# Designing a minibinder for a DUF2087 protein

The target is a DUF2087 domain-containing protein from Sphingomonadaceae.

Target sequence: MYADELQQELLALDTVLQDREVNRNERATILIAECLGSGPMPGPEIIDRLHQLGFNRRHVGIRLERDRGGPWRRTDDGHYQLNP

Starting binder sequence: NKKKLSKEEREKIRKILEELGELGEKYADENGPKFKALVKIVKRFAKEDDEDDPITIDTVELLIDLLAKRMSEKGLDADAFKKEMYEIVNNNLQ

Folding the sequences together gives this model.
Amino acid sequence: MYADELQQELLALDTVLQDREVNRNERATILIAECLGSGPMPGPEIIDRLHQLGFNRRHVGIRLERDRGGPWRRTDDGHYQLNP
Amino acid sequence: NKKKLSKEEREKIRKILEELGELGEKYADENGPKFKALVKIVKRFAKEDDEDDPITIDTVELLIDLLAKRMSEKGLDADAFKKEMYEIVNNNLQ
């Protein structure tokens, strides 16, 4: 269970996203980018953090792969990171 | 209840996002990685054309607010930045 400062920021951000009626796919994309904004992160950690917010784990995995090559990439060690 | 958008409305929003992304790139070096992440998301959304889950103007305004927040956290002129962003929005909604 994550309760660090990042997780608090993710929850606050997602609350705003829901209040603004941002669709679930866009919410996931924005929240993943927020996770990666401070550096690379393992895929399982990204999935767990979003799952803690109420996202389906498989759905998050699908979003990670769908946008791979756009805003982020996956390295051989299983970390994701933003593209330059 | 999701808002339905016409093809023309979706195209305007994608054009707005494209122009916002270009503007965001100009400020990226002054800011930092979280700002750059948002700019990449704006550019990614500019390529979305999902009739069933369209990107709305509310999402555009949220992205502007998030970018401006990052500007403010760096002590940069977030108000001037928001004015530039909203000029793009207003010019494309005419």

All structures and binding effects here are computed estimates that only experiments could confirm.

## Helix side chains facing the target

Leu62, in binder helix 3, rests against the target's Leu17 and Arg20. What is the likely effect of tyrosine in place of Leu62?

Likely a large loss in binding relative to the parent sequence, meaning the best design so far. Tyrosine also reaches target Leu13 and Val16, but binder Phe45 loses touch with target Ile30. The ring may be too bulky for the surfaces to settle together.

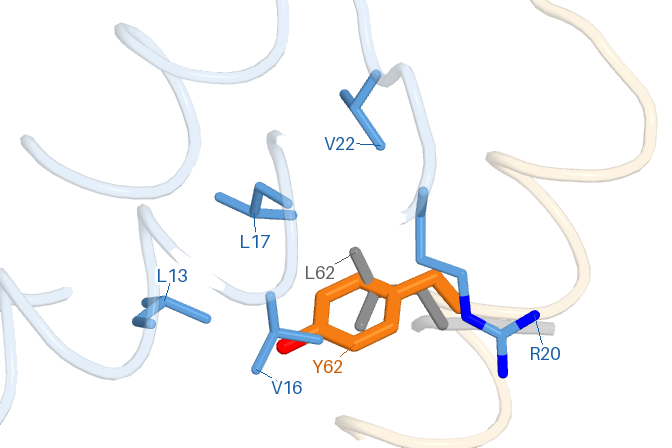
Tyrosine in place of Leu62 near target Leu13, Val16, Leu17 and Arg20, with the old side chain gray, the new one orange and target residues blue. Dashes in these pictures mark polar contacts in a single prediction; the text counts only contacts that most of the models share.

Ile41, in binder helix 2, sits against target Thr29, Ala33 and Pro71. With leucine in place of Ile41, does the design bind more tightly or more loosely than the parent sequence?

More loosely, by prediction. Leucine keeps those neighbors and adds target Ile30, but the binder loses a salt bridge from Lys34 to target Glu34 and a hydrogen bond from Thr59 to target Glu26. The two side chains are equal in size, so branching probably matters here.

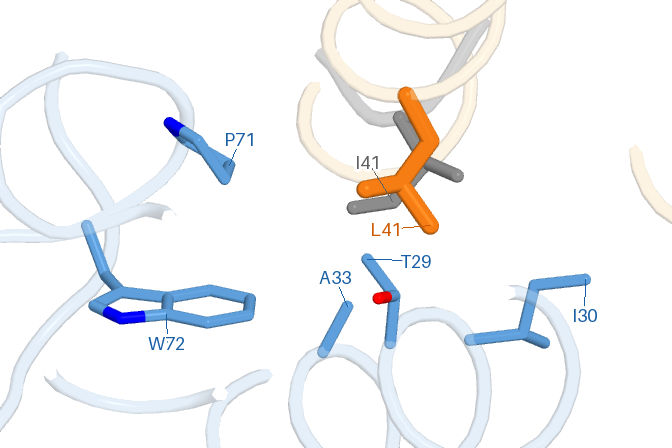
Leucine in place of Ile41, with target Thr29, Ile30, Ala33 and Pro71.

Binder Lys40, also in helix 2, touches target Pro71, Asn83 and Pro84 and hydrogen-bonds to the backbone of the last two. Would methionine in place of Lys40 be a gain or a loss?

Neither, in the model. Methionine stays against target Pro71 and Asn83 without the hydrogen bonds, which suggests that they contribute little.

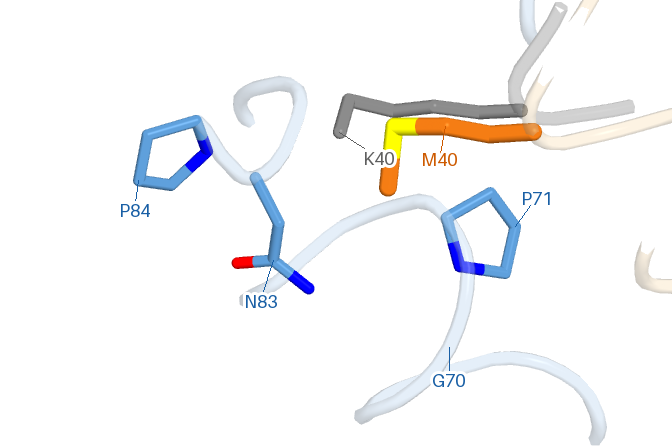
Methionine in place of Lys40, with target Pro71, Asn83 and Pro84.

Pro33, in binder helix 2, only grazes target Gly37 and Leu82. Does glutamate in place of Pro33 bring stronger binding?

Yes, stronger binding is predicted, and this design becomes the parent sequence. Glu33 settles against target Gly37, and binder Ala37 meets target Ala33. Proline lacks the backbone NH that helices use for hydrogen bonding, so removing it may let this stretch seat better.

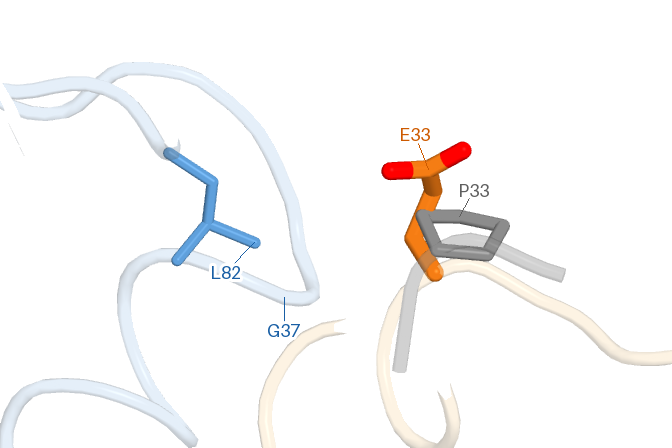
Glutamate in place of Pro33, with target Gly37 and Leu82.

In this new parent sequence, binder Leu62 still lies against target Leu17 and Arg20. Does tyrosine in place of Leu62 now help, hurt or make no difference?

It hurts predicted binding badly. The ring again extends to target Leu13 and Val16, while the contacts just gained by binder Glu33 and Ala37 disappear. The same result in both backgrounds points to limited room.

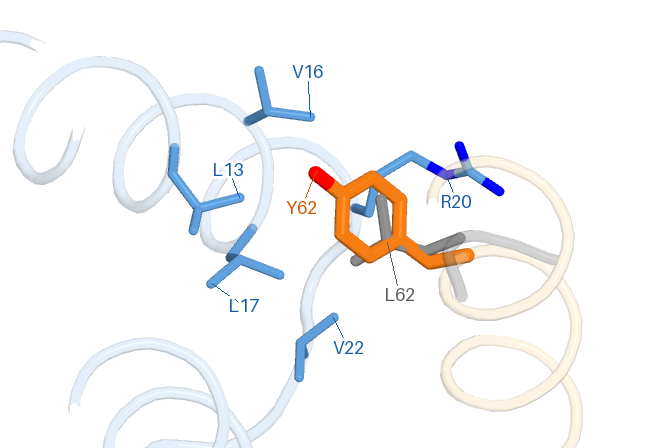
Tyrosine in place of Leu62, with target Leu13, Val16, Leu17 and Arg20.

Binder Ile41 still meets target Thr29, Ala33 and Pro71. With tyrosine in place of Ile41, how does the design compare with the parent sequence?

It is predicted to bind far worse. No reliable bound arrangement emerges, so its contacts cannot be described. A site that disfavors even leucine plausibly has no room for an aromatic ring.

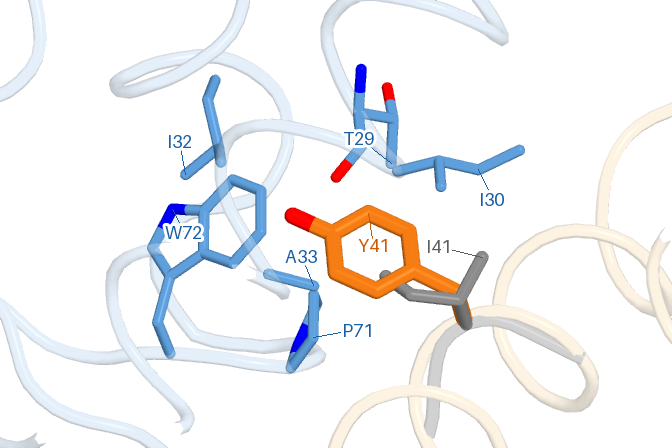
Tyrosine in place of Ile41, laid onto the earlier design's pose, with target Thr29, Ile30, Ala33 and Pro71.

## Charged positions on the helices

In binder helix 3, the backbone of Asp58 hydrogen-bonds to target Arg20, and Glu61 just brushes that arginine. What is the likely effect of leucine in place of Asp58 together with tryptophan in place of Glu61?

Likely a large loss in binding. Both new side chains make only glancing contact, and the hydrogen bond is gone. Trading acids for hydrophobic groups beside an arginine probably removes useful attraction, though the two substitutions cannot be judged separately.

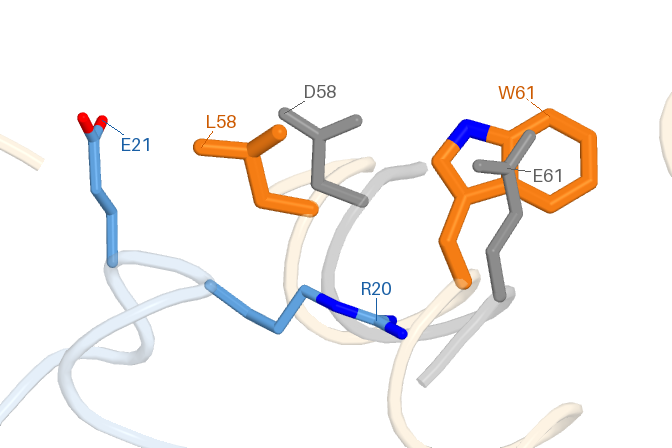
Leucine in place of Asp58 and tryptophan in place of Glu61, with target Arg20 and Glu21.

Lys34, in binder helix 2, forms salt bridges with target Glu9 and Glu34 and touches Gly37. Does arginine in place of Lys34 make binding tighter or looser?

Much looser, according to the prediction. Arginine keeps the bridge to target Glu34 and hydrogen-bonds to its backbone and to Ser38, but gives up Glu9. These contacts do not explain so large a drop, although the bulkier tip may fit poorly.

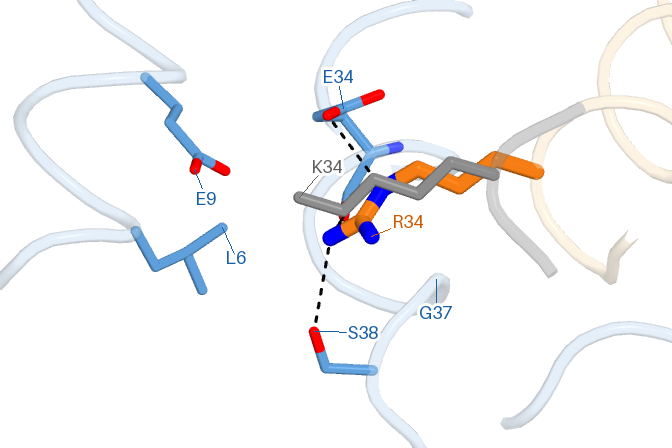
Arginine in place of Lys34, with target Glu9, Glu34, Gly37 and Ser38.

## The loop between helices 2 and 3

Ile55, in this binder loop, leans on target Glu26. Would threonine in place of Ile55 be a gain or a loss?

A predicted gain, and the design becomes the parent sequence. Threonine keeps the contact and adds a hydrogen bond to target Glu26. It branches as isoleucine does, but its hydroxyl is likely a better partner for a carboxylate.

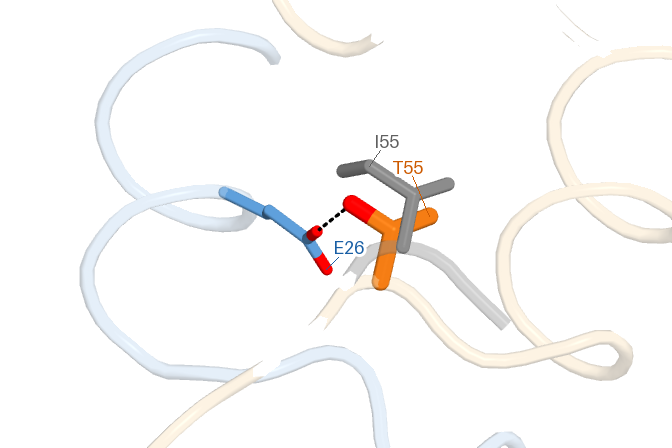
Threonine in place of Ile55, with target Glu26.

Next door, binder Pro54 makes only faint contact with target Asn23 and Glu26. Does glutamate in place of Pro54 strengthen binding?

No, computed binding weakens. Glutamate is just as peripheral, while elsewhere the binder loses contacts including the one between Ile41 and target Pro71. Proline may hold the loop in a useful shape, or the added charge may be unwelcome near target Glu26.

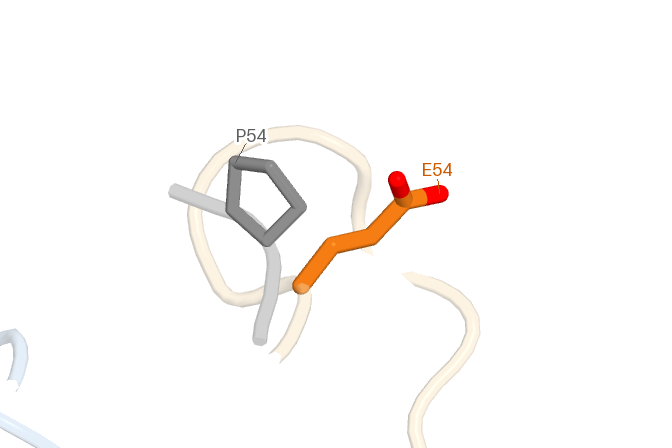
Glutamate in place of Pro54, with no target residue close enough to be drawn.

## Across the face of helices 2 and 3

Binder Lys34 now pairs with target Glu34 and touches Gly37, while binder Leu62 contacts target Leu17. Does asparagine in place of Lys34, combined with valine in place of Leu62, help, hurt or make no difference?

It helps in the model, and both substitutions pass into the parent sequence. Asn34 keeps target Gly37 without the salt bridge, Val62 lies against target Arg20, and binder Asp58 gains a salt bridge to that arginine. Shorter side chains may allow closer seating, consistent with the results for Arg34 and Tyr62, but neither substitution can take the credit alone.

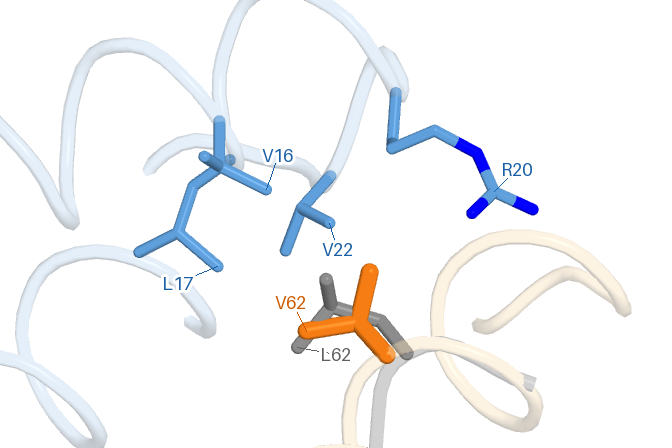
Valine in place of Leu62, with target Val16, Leu17, Arg20 and Val22.

Phe45, in binder helix 2, covers target Glu26, Thr29 and Ile30, and binder Glu61 now forms a salt bridge with target Arg20. How does a design with glutamate in place of Phe45 and lysine in place of Glu61 compare with the parent sequence?

Its predicted binding is far worse. Glu45 gives up the ring's packing and brings negative charge near target Glu26, while Lys61 cannot pair with target Arg20. Either change could account for the loss.

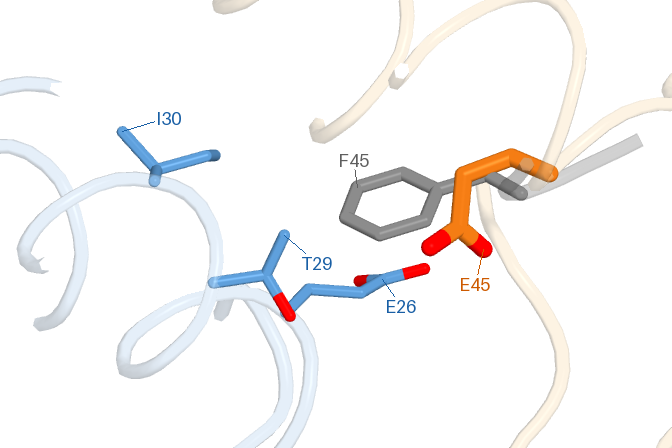
Glutamate in place of Phe45, with target Glu26, Thr29 and Ile30.

Arg44, in binder helix 2, forms a salt bridge with target Asp67 and a hydrogen bond to the backbone of Arg66. Binder Asp58 pairs with target Arg20. What is the likely effect of tyrosine in place of Arg44 with threonine in place of Asp58?

Likely a loss in binding. The binder shifts position, with Tyr44 lying against target Thr29, Asp67, Gly70 and Pro71 and hydrogen-bonding to Asp67. Thr58 still touches target Arg20, but both salt bridges are gone, and the wider contact apparently does not compensate.

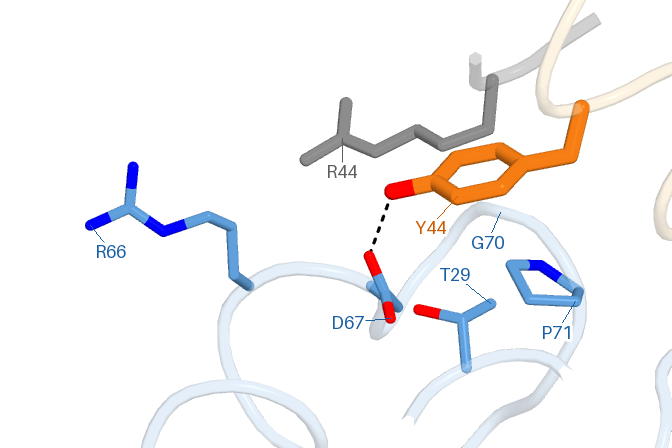
Tyrosine in place of Arg44, with target Thr29, Arg66, Asp67, Gly70 and Pro71.

## Loops and the rim of the interface

Binder loop residue Asp53 touches target Asn23 and hydrogen-bonds to it through its own backbone. Does histidine in place of Asp53 make binding tighter or looser?

Neither; the design is expected to bind about as well. Histidine keeps both interactions, probably because a backbone hydrogen bond depends little on the side chain.

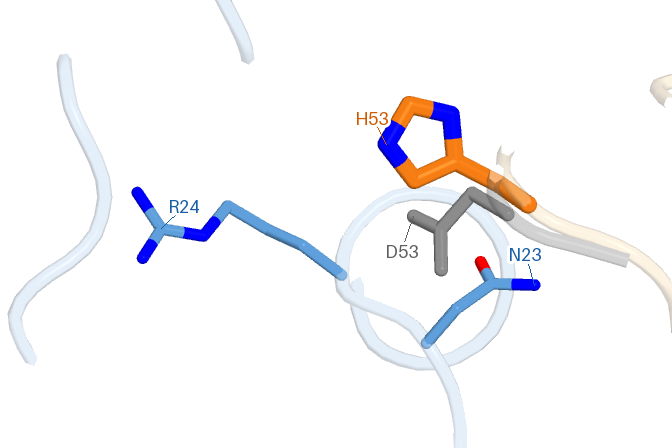
Histidine in place of Asp53, with target Asn23 and Arg24.

Glu51, in the same binder loop, has no lasting contact with the target. Would aspartate in place of Glu51 be a gain or a loss?

Neither is predicted. Aspartate keeps the charge and also stays clear of the target. Binder Lys3 loses its salt bridge to target Glu21 at no apparent cost.

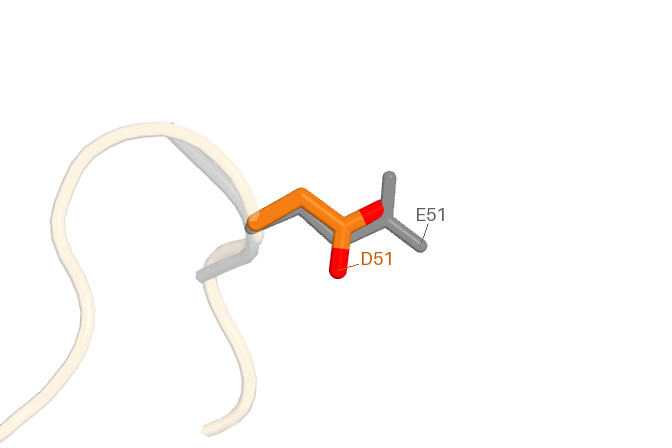
Aspartate in place of Glu51, with no target residue close enough to be drawn.

Lys2, near the binder's N-terminus, has no steady partner on the target. Does serine in place of Lys2 bring stronger binding?

No, modelled binding roughly matches the parent sequence. Serine finds no partner either, so this position probably lies outside the interface.

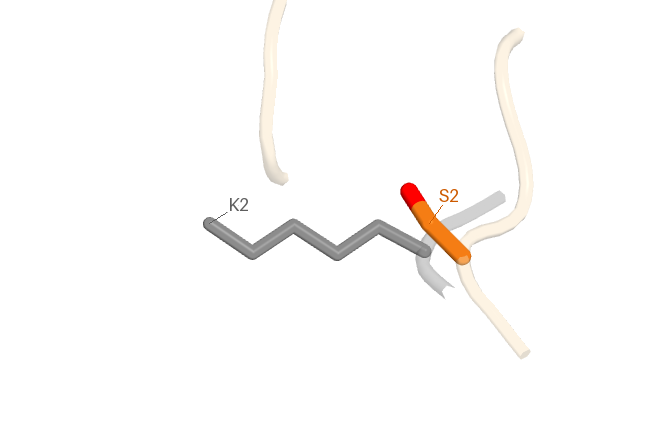
Serine in place of Lys2, with no target residue close enough to be drawn.

Binder Arg44 pairs with target Asp67, while binder loop residue Glu48 pairs with target Arg63 and sits near the like-charged Asp67. Does tyrosine in place of both Arg44 and Glu48 help, hurt or make no difference?

It hurts predicted binding. Tyr44 again spreads over target Thr29, Asp67, Gly70 and Pro71, while Tyr48 makes no stable contact. Losing both salt bridges likely outweighs any relief from repulsion. Tyr44 appears in two weaker designs but is never tested alone.

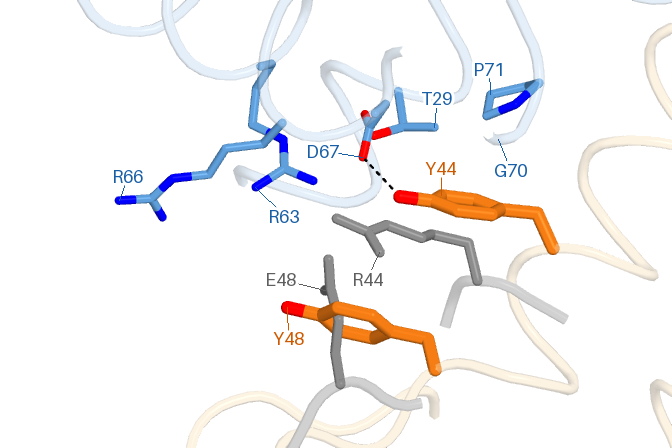
Tyrosine in place of Arg44 and of Glu48, with target Arg63, Asp67, Gly70 and Pro71.

Lys3, in the binder's N-terminal loop, forms a salt bridge with target Glu21. Binder Lys40 touches target Gly70 and Pro71 and hydrogen-bonds to the backbone of Pro84. With asparagine in place of Lys3 and aspartate in place of Lys40, how does the design compare with the parent sequence?

It is predicted to bind comparably. Asn3 only skims target Glu21, and Asp40 keeps Gly70 and Pro71 without the hydrogen bond. As with methionine at position 40, the lost polar contacts appear dispensable.

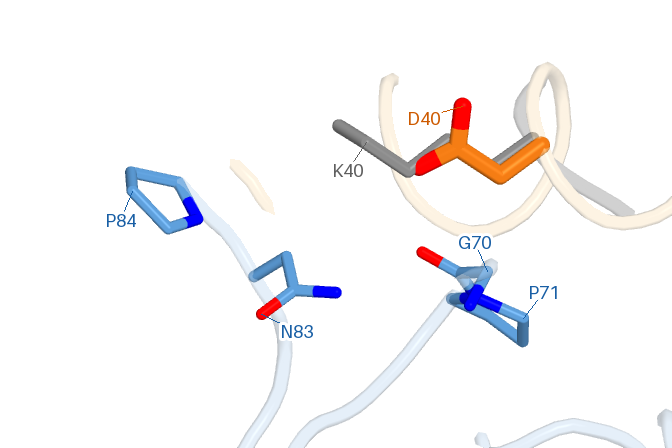
Aspartate in place of Lys40, with target Gly70, Pro71, Asn83 and Pro84.

## What the target wants from a binder

The best design carries glutamate in place of Pro33, asparagine in place of Lys34, threonine in place of Ile55 and valine in place of Leu62. It is predicted to bind far better than the starting design, with a confidently modelled interface.

Final binder sequence: NKKKLSKEEREKIRKILEELGELGEKYADENGENFKALVKIVKRFAKEDDEDDPTTIDTVEVLIDLLAKRMSEKGLDADAFKKEMYEIVNNNLQ

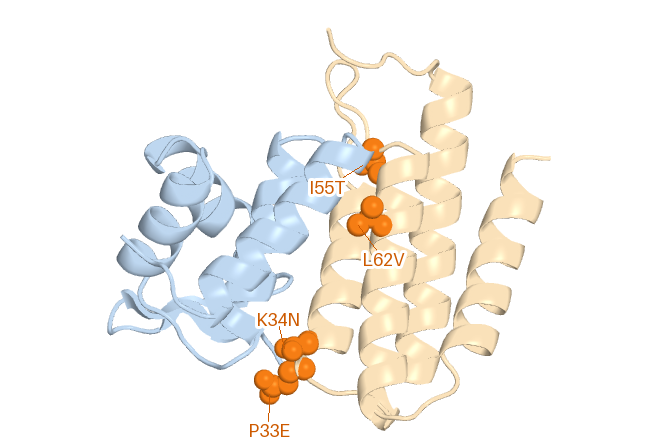
The final complex, with the target pale blue, the binder pale orange and the side chains that differ from the start as orange spheres.

The predictions favor a closely fitted hydrophobic center, with binder Ile41 against target Thr29 and Pro71, and Phe45 over target Glu26, Thr29 and Ile30. Around it they favor complementary polar groups: binder Thr55 and Thr59 donating hydrogen bonds to target Glu26, acids at 58 and 61 facing target Arg20, and Arg44 and Glu48 paired with target Asp67 and Arg63. Support for Phe45 and these charge pairs comes from combined substitutions, as does support for the compact Asn34 and Val62.

Glutamate is preferred to proline at binder position 33, whereas proline is preferred at 54. Positions 2, 3, 40, 51 and 53 tolerate the substitutions tried. The predictions argue against tyrosine at 41 or 62, leucine at 41, arginine at 34, and giving up the salt bridges of helices 2 and 3 to target Arg20 and Asp67, even for a side chain that touches more of the target.